Q: The target is translation initiation factor IF-1 from Bacteria candidate phyla: MGQRSGPRKKKKKNSGDAQVAAPKRRDVIEMDGTITQVLPNSSCKVKLVNDHEVLATLSGKMKMYRISVLPGDRVTVEFTPYDLTKGRITRRHG

The starting nanobody, numbered sequentially along its chain, is: EVQLVESGGGLVQAGGSLRLSCVASGIISSSNIQAWYRQPPGNERDWVATILSTSKYYADSVKGRFTVSRDNAKNTLYLQMNSLEPEDTATYYCWDFNRGIWGQGTLVTVSS

Predicted starting complex, target first:
Amino acid sequence: MGQRSGPRKKKKKNSGDAQVAAPKRRDVIEMDGTITQVLPNSSCKVKLVNDHEVLATLSGKMKMYRISVLPGDRVTVEFTPYDLTKGRITRRHG
Amino acid sequence: EVQLVESGGGLVQAGGSLRLSCVASGIISSSNIQAWYRQPPGNERDWVATILSTSKYYADSVKGRFTVSRDNAKNTLYLQMNSLEPEDTATYYCWDFNRGIWGQGTLVTVSS
């Protein structure tokens, strides 16, 4: 059971308690890049559009849909503010 | 060519404070995702704090003691470090995510 958030606490009413706690887990950073090397364990090296190379893993969704990647593929990589040096590949663009 | 230059490191006694600065040498560019990392002697580089636009994130070990901030007019990232402990001894690096570059580091030594 995940923590949904502390967003609008209004139970459907504008009763003046509509304070929203800042979501702790919504801070996702995306940057596009190109696969430069495919590694074991669903890992890849990705050259981002800013020319920085990062280590990234395929997302669970991509594994579930059996989406494979090859060097040269364009992808979207997702990062969190807690670790900007490792990413997660969430989409292949073709 | 753009480089990030950290400054403000030095030797300080436990309980003291330091303010680190990270400035880009050259022309200001659009950067809104920047971070501080630190590397204790003989250890891996650890995340310290991130600023994402106006949101600020901190490692548990520094929450309440460190504050990250940015002055966009000066293209400078800051780290205010209070209540320093010997475990904070490390080389501190700034990271500009948008540009994909690291600074060269500034050494902070906290003596007991």

A: Every structure and binding effect described here is predicted by computation, not measured.

Q: Does the L52F + F97K variant gain or lose affinity for the target?

A: It is predicted to lose a great deal. In the parent sequence, L52 in CDR2 rests on target I29, while F97 in CDR3 lies against target I29, M31, F79 and L84. The variant has no reliable pose. Putting a charged lysine into that oily patch is probably costly, though the bulkier residue at 52 may contribute.

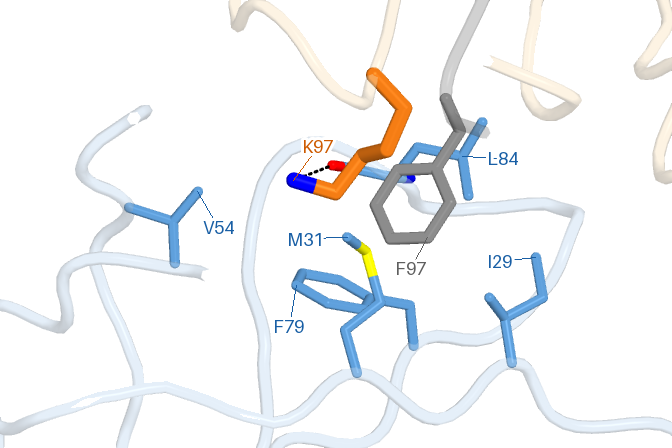
F97K beside target I29, M31, F79 and L84, with the old side chain gray, the new one orange and target residues blue. Here and below, any dashes link polar atoms that lie close in one sampled model; a bond that most other predictions lack is treated as absent in the text.

Q: Sort T50R + F97I into one of three bins: stronger binder, weaker binder, or no change.

A: A much weaker binder, by prediction. The binder's T50 sits against target P81 and hydrogen-bonds to its backbone, a close fit that a long arginine may disrupt. Isoleucine keeps 97 hydrophobic but lacks the broad ring. With no dependable pose, either could be responsible.

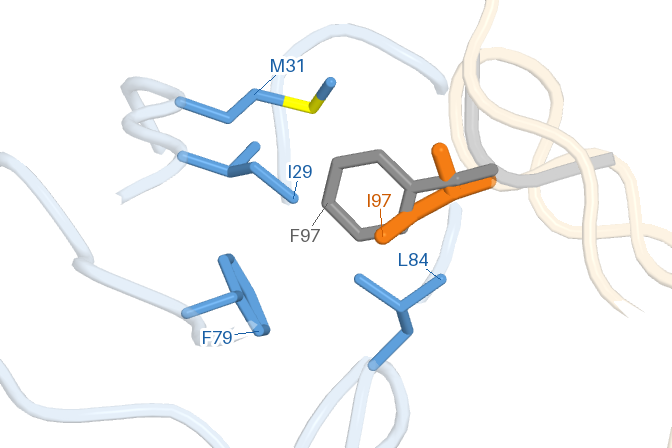
F97I overlaid on the parent's pose, with target I29, M31, F79 and L84.

Q: Could Y57N + N98Q give the binder a tighter hold?

A: No, the predicted hold is far looser. Y57 in CDR2 covers target D27, P81 and Y82 and hydrogen-bonds to D27, and asparagine is probably too small to do all that. N98 bonds to target N50 through its backbone, which glutamine could in principle preserve, but the complex is too uncertain to tell.

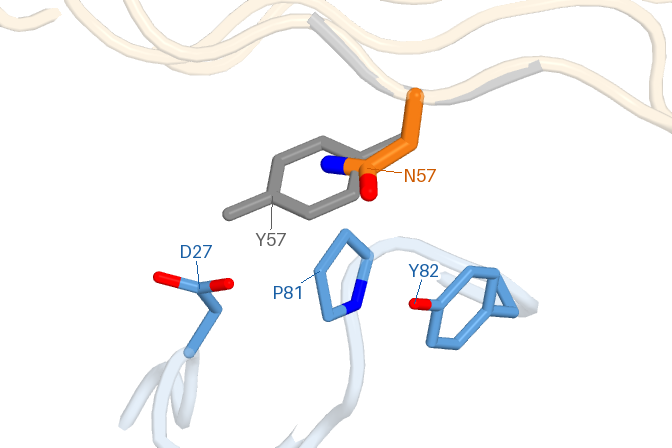
Y57N overlaid on the parent's pose, with target D27, P81 and Y82.

Q: Estimate whether Y57H + F97G improves, impairs, or maintains binding.

A: The prediction is severe impairment, with no settled binding position. Histidine offers a smaller ring than Y57, and glycine removes the side chain that fills the target's hydrophobic patch. Both CDR2 and CDR3 plausibly lose their footing.

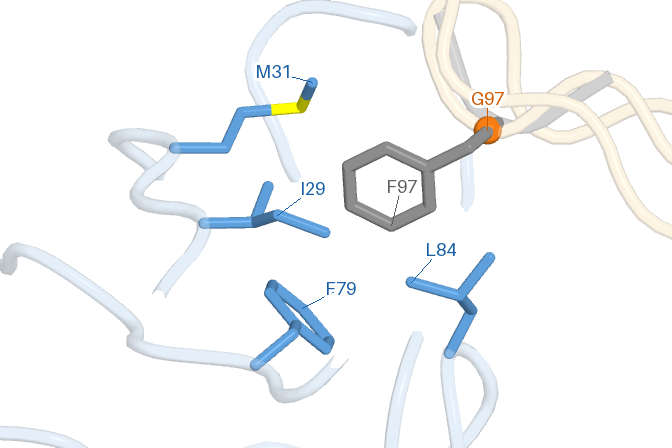
F97G overlaid on the parent's pose, with target I29, M31, F79 and L84.

Q: What does Y57M + F97L do to the binder's affinity?

A: It lowers the predicted affinity sharply, and no convincing complex forms. Both new side chains are hydrophobic, but neither has a flat aromatic face, and methionine lacks the hydroxyl Y57 can offer target D27. Greasiness alone seems insufficient at one or both positions.

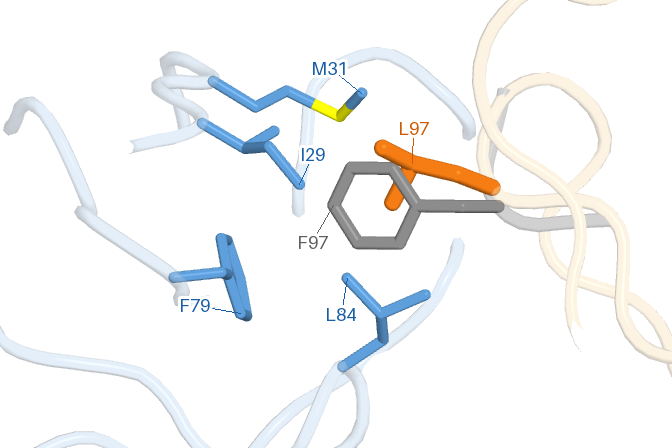
F97L overlaid on the parent's pose, with target I29, M31, F79 and L84.

Q: Is the Y57W + W95I variant a weaker or stronger partner?

A: Much weaker, according to the prediction. W95 in CDR3 lies against target H52 and L84, and isoleucine offers less surface to span them. Tryptophan keeps 57 aromatic but changes its shape and drops the hydroxyl. The variant cannot be placed with confidence.

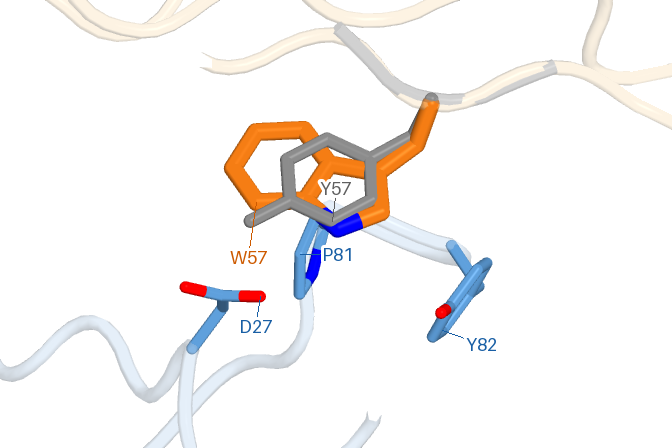
Y57W overlaid on the parent's pose, with target D27, P81 and Y82.

Q: Tell me whether Y57W + R99S gains or loses affinity.

A: It loses predicted affinity, though less drastically than in the previous round. The pose is again unreliable, even with W95 intact. R99 in CDR3 only grazes target N50, so suspicion falls on tryptophan fitting poorly at 57, although the lost positive charge could also matter.

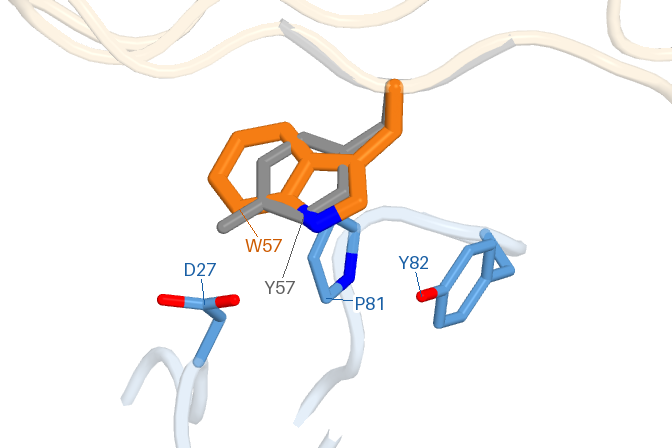
Y57W superimposed on the parent's pose, beside target D27, P81 and Y82.

Q: Which bin does I33V + G100N belong in: stronger, weaker, or no change?

A: Stronger in the prediction, so this becomes the parent sequence. V33 in CDR1 keeps the isoleucine's contacts with target I29 and L84. In CDR3, G100 only brushes target N50 and H52, whereas asparagine adds a polar side chain that rests against both. Elsewhere, the binder's L52 reaches target D27, and framework Y37 loses its hydrogen bond to the backbone of target L84. The added contact at 100 may explain the gain, but neither replacement is tested alone.

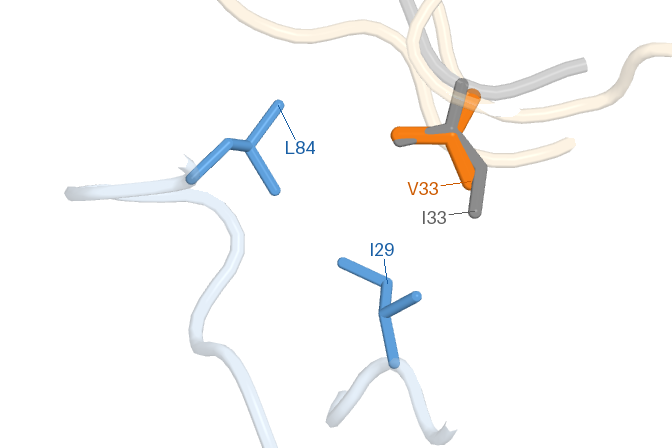
I33V beside target I29 and L84.

Q: Could Y57H + F97L tighten the hold?

A: No, the modelled hold is far looser, without a trustworthy pose. Both side chains shrink, probably leaving less cover over target P81 and Y82 and over the patch around M31 and F79. The parent's V33 and N100 do not compensate.

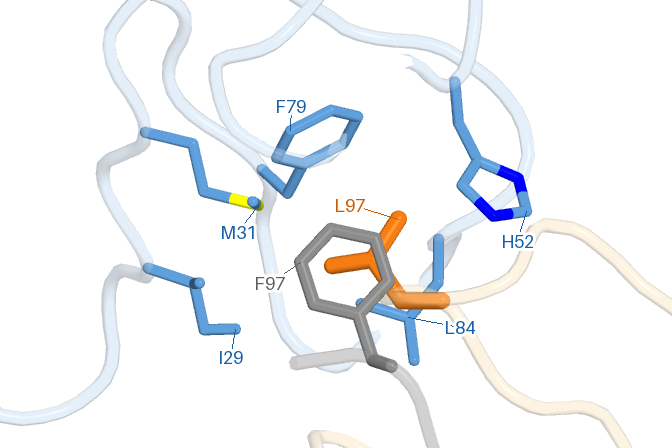
F97L beside target I29, M31, H52, F79 and L84.

Q: Would F97W + N98T improve, impair, or maintain binding?

A: It likely improves predicted binding, and both replacements join the parent sequence. W97 keeps the contacts with target I29, M31, F79 and L84 and the backbone bond to N50. It also gains a hydrogen bond to the backbone of L84, presumably through the ring NH that phenylalanine lacks. T98 preserves the asparagine's backbone bond to target N50. The visible gain is at 97, though threonine may help too.

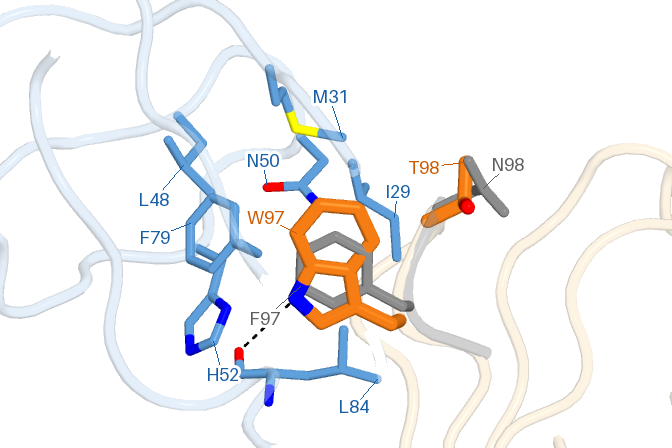
F97W + N98T with target I29, M31, N50, F79 and L84.

Q: What does L52R + K56T do to affinity?

A: It raises the predicted affinity, and the pair is carried forward. Like leucine, R52 lies against target I29, but its long side chain ends in hydrogen-bond donors, and it now bonds to the backbone of target R26 and V28. That plausibly outweighs framework W47 losing its packing and hydrogen bond with target P81. Position 56 in CDR2 makes no lasting contact as lysine or threonine, so its share is unclear.

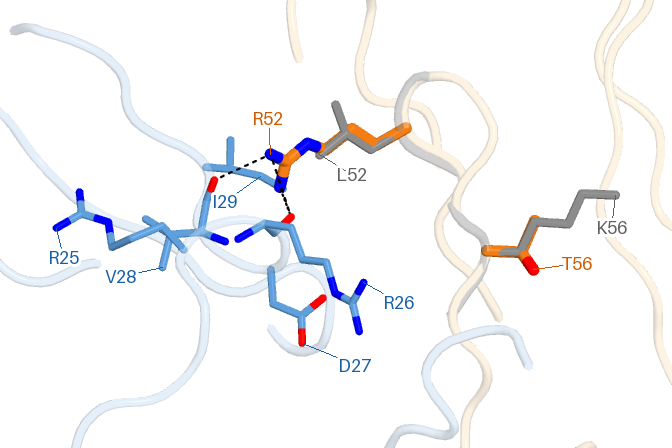
L52R + K56T near target R26, V28 and I29, with the old binder overlaid on the new pose.

Q: Is Y57L + N100Q a weaker or stronger partner?

A: Far weaker, the prediction suggests, with no clear pose. In this parent sequence Y57 no longer hydrogen-bonds to target D27 but still covers D27, P81 and Y82, so the ring itself may be what matters. Glutamine's extra length could also spoil the fit of N100 against target N50 and H52.

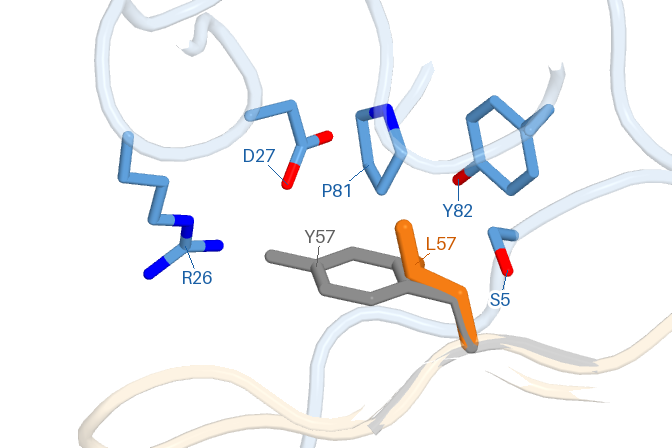
Y57L overlaid on the parent's pose, with target D27, P81 and Y82.

Q: Does T98S + N100I gain or lose affinity?

A: It loses heavily in the prediction, and its placement becomes uncertain. Serine could still make the backbone bond from 98 to target N50, though it may support the loop differently. Isoleucine puts a branched, nonpolar group where N100 meets the polar target residues N50 and H52, which seems the likelier problem.

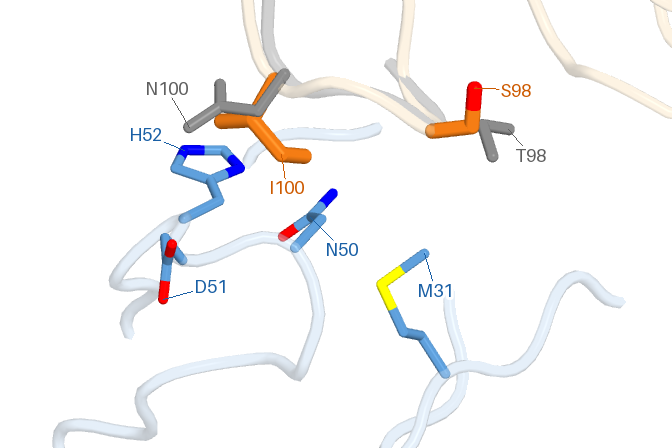
T98S + N100I overlaid on the parent's pose, near target N50, D51 and H52.

Q: Sort W97Y + N100A: stronger, weaker, or no change?

A: Much weaker, as computed, with no credible pose. Tyrosine lacks the ring NH that W97 can offer the backbone of target L84, and it brings a hydroxyl to a largely oily patch. Alanine, meanwhile, has little reach toward target N50 and H52.

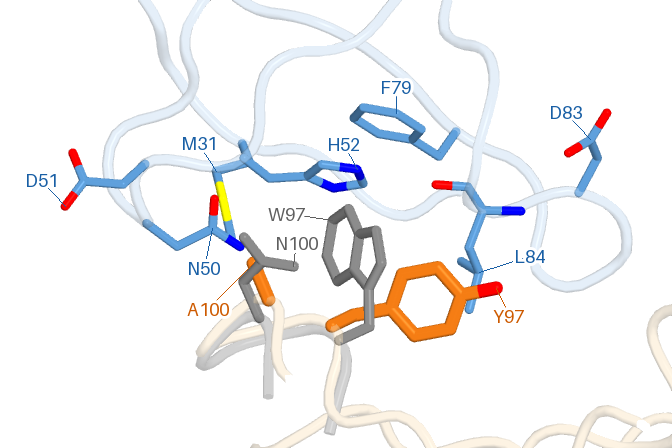
W97Y + N100A overlaid on the parent's pose, near target M31, N50, H52, F79 and L84.

Q: Could R52V + W95R give a tighter hold?

A: No, a looser hold is predicted. V52 has no lasting target contact, giving up arginine's bonds to target R26 and V28 and its packing on I29. W95 lies against target H52, L84 and T85, whereas R95 only skims H52. Valine seems too short, and arginine a poor substitute for a broad ring.

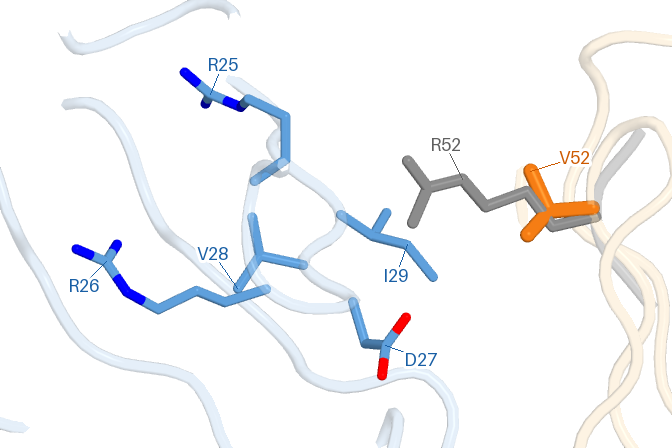
R52V near target R26, V28 and I29.

Q: Estimate whether A35M + W97Y improves, impairs, or maintains binding.

A: It likely impairs binding badly, and no firm pose is predicted. The binder's A35, at the end of CDR1, just reaches target L84, and methionine may crowd that space. This is the second large predicted loss with tyrosine at 97, which suggests that not every aromatic ring suits the patch.

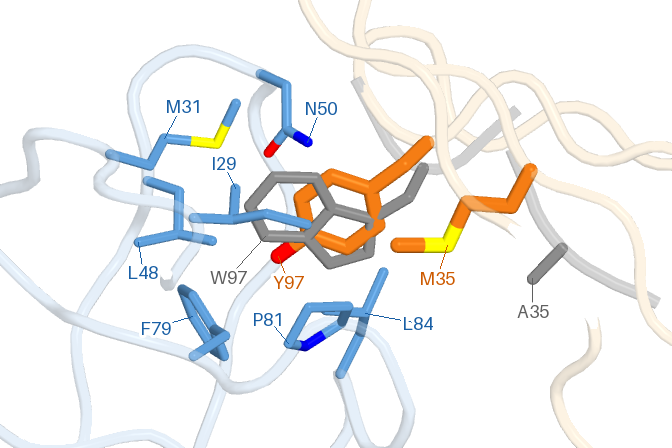
W97Y + A35M near target I29, M31, F79 and L84.

Q: What does R52L + W97H do to affinity?

A: It lowers the predicted affinity greatly. L52 still touches target I29 but loses the bonds to R26 and V28. H97 keeps the hydrogen bonds to target N50 and L84 and the packing against F79 and L84, yet no longer reaches I29 or M31. Histidine apparently reproduces tryptophan's bonding without its hydrophobic coverage, though the loss at 52 may count as well.

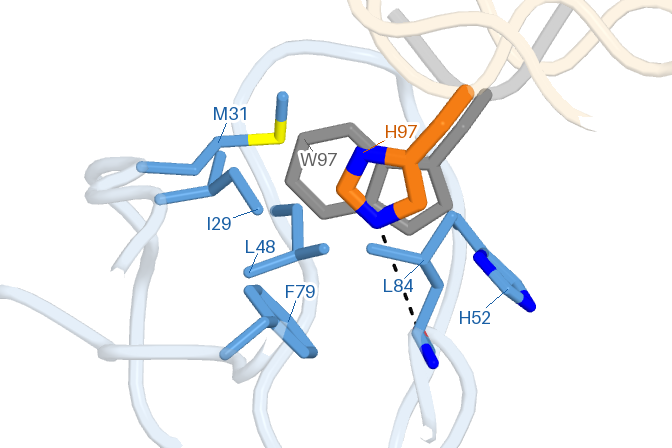
W97H beside target I29, M31, F79 and L84.

Q: Is R99D + N100D a weaker or stronger partner?

A: Far weaker, it appears from the prediction. Position 99 only grazes target N50 either way. D100 gains a hydrogen bond to target H52 but loses contact with N50, and the binder's W95 comes away from H52. The contacts only partly explain so large a drop. Two adjacent negative charges may be unfavorable near target D51.

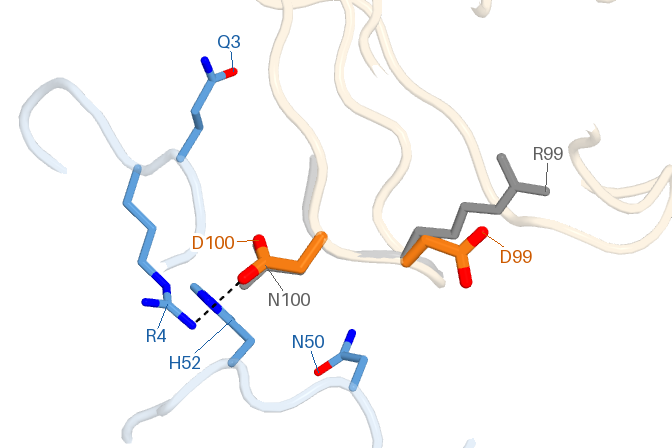
R99D + N100D near target N50 and H52, with the old binder overlaid on the new pose.

Q: Tell me whether Y57L + R99S gains or loses affinity.

A: It loses a lot of predicted affinity. L57 still meets target P81 and Y82 but falls short of D27, while S99, like the arginine, hardly meets target N50. Tyrosine's longer reach is the visible difference, although an effect of removing the charge cannot be excluded.

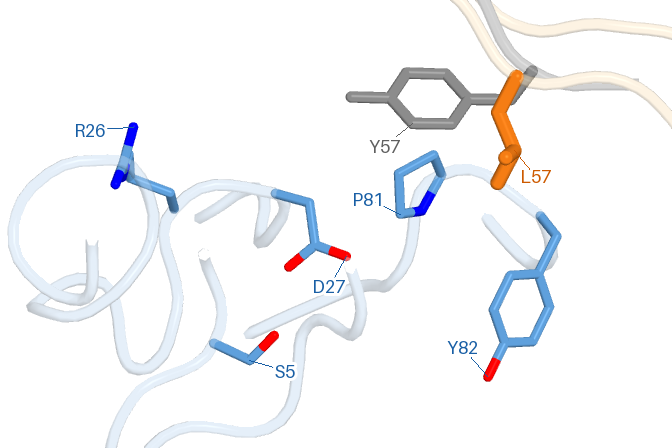
Y57L beside target D27, P81 and Y82.

Q: Which design comes out best overall?

A: The parent sequence carrying I33V + L52R + K56T + F97W + N98T + G100N. It is predicted to bind far better than the start, with moderate confidence in its interface: EVQLVESGGGLVQAGGSLRLSCVASGIISSSNVQAWYRQPPGNERDWVATIRSTSTYYADSVKGRFTVSRDNAKNTLYLQMNSLEPEDTATYYCWDWTRNIWGQGTLVTVSS

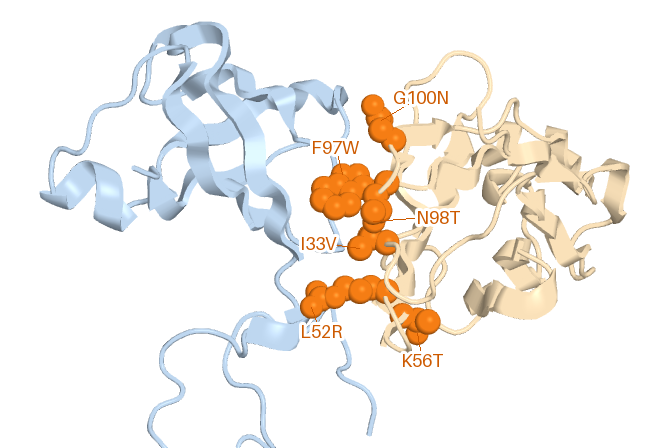
The final complex, with the target pale blue, the binder pale orange and side chains that differ from the start as orange spheres.

Q: What does this target want from a binder?

A: The predictions favor a large, hydrophobic ring at binder position 97 against target I29, M31, F79 and L84, preferably tryptophan, which also bonds to the L84 backbone. They favor Y57 across target D27, P81 and Y82, W95 against target H52, L84 and T85, and arginine at 52 to reach the backbone of target R26 and V28.

Compact residues complete the binder's interface. V33 meets target I29 and L84, T50 bonds to target P81, T98 bonds through its backbone to target N50, and a neutral, polar N100 rests against target N50 and H52.

The predictions discourage aliphatic, charged or small side chains at 97, tyrosine there, every replacement tried at 57, loss of the ring at 95, and paired aspartates at 99 and 100. Because all replacements come in pairs, these preferences for individual positions remain inferences.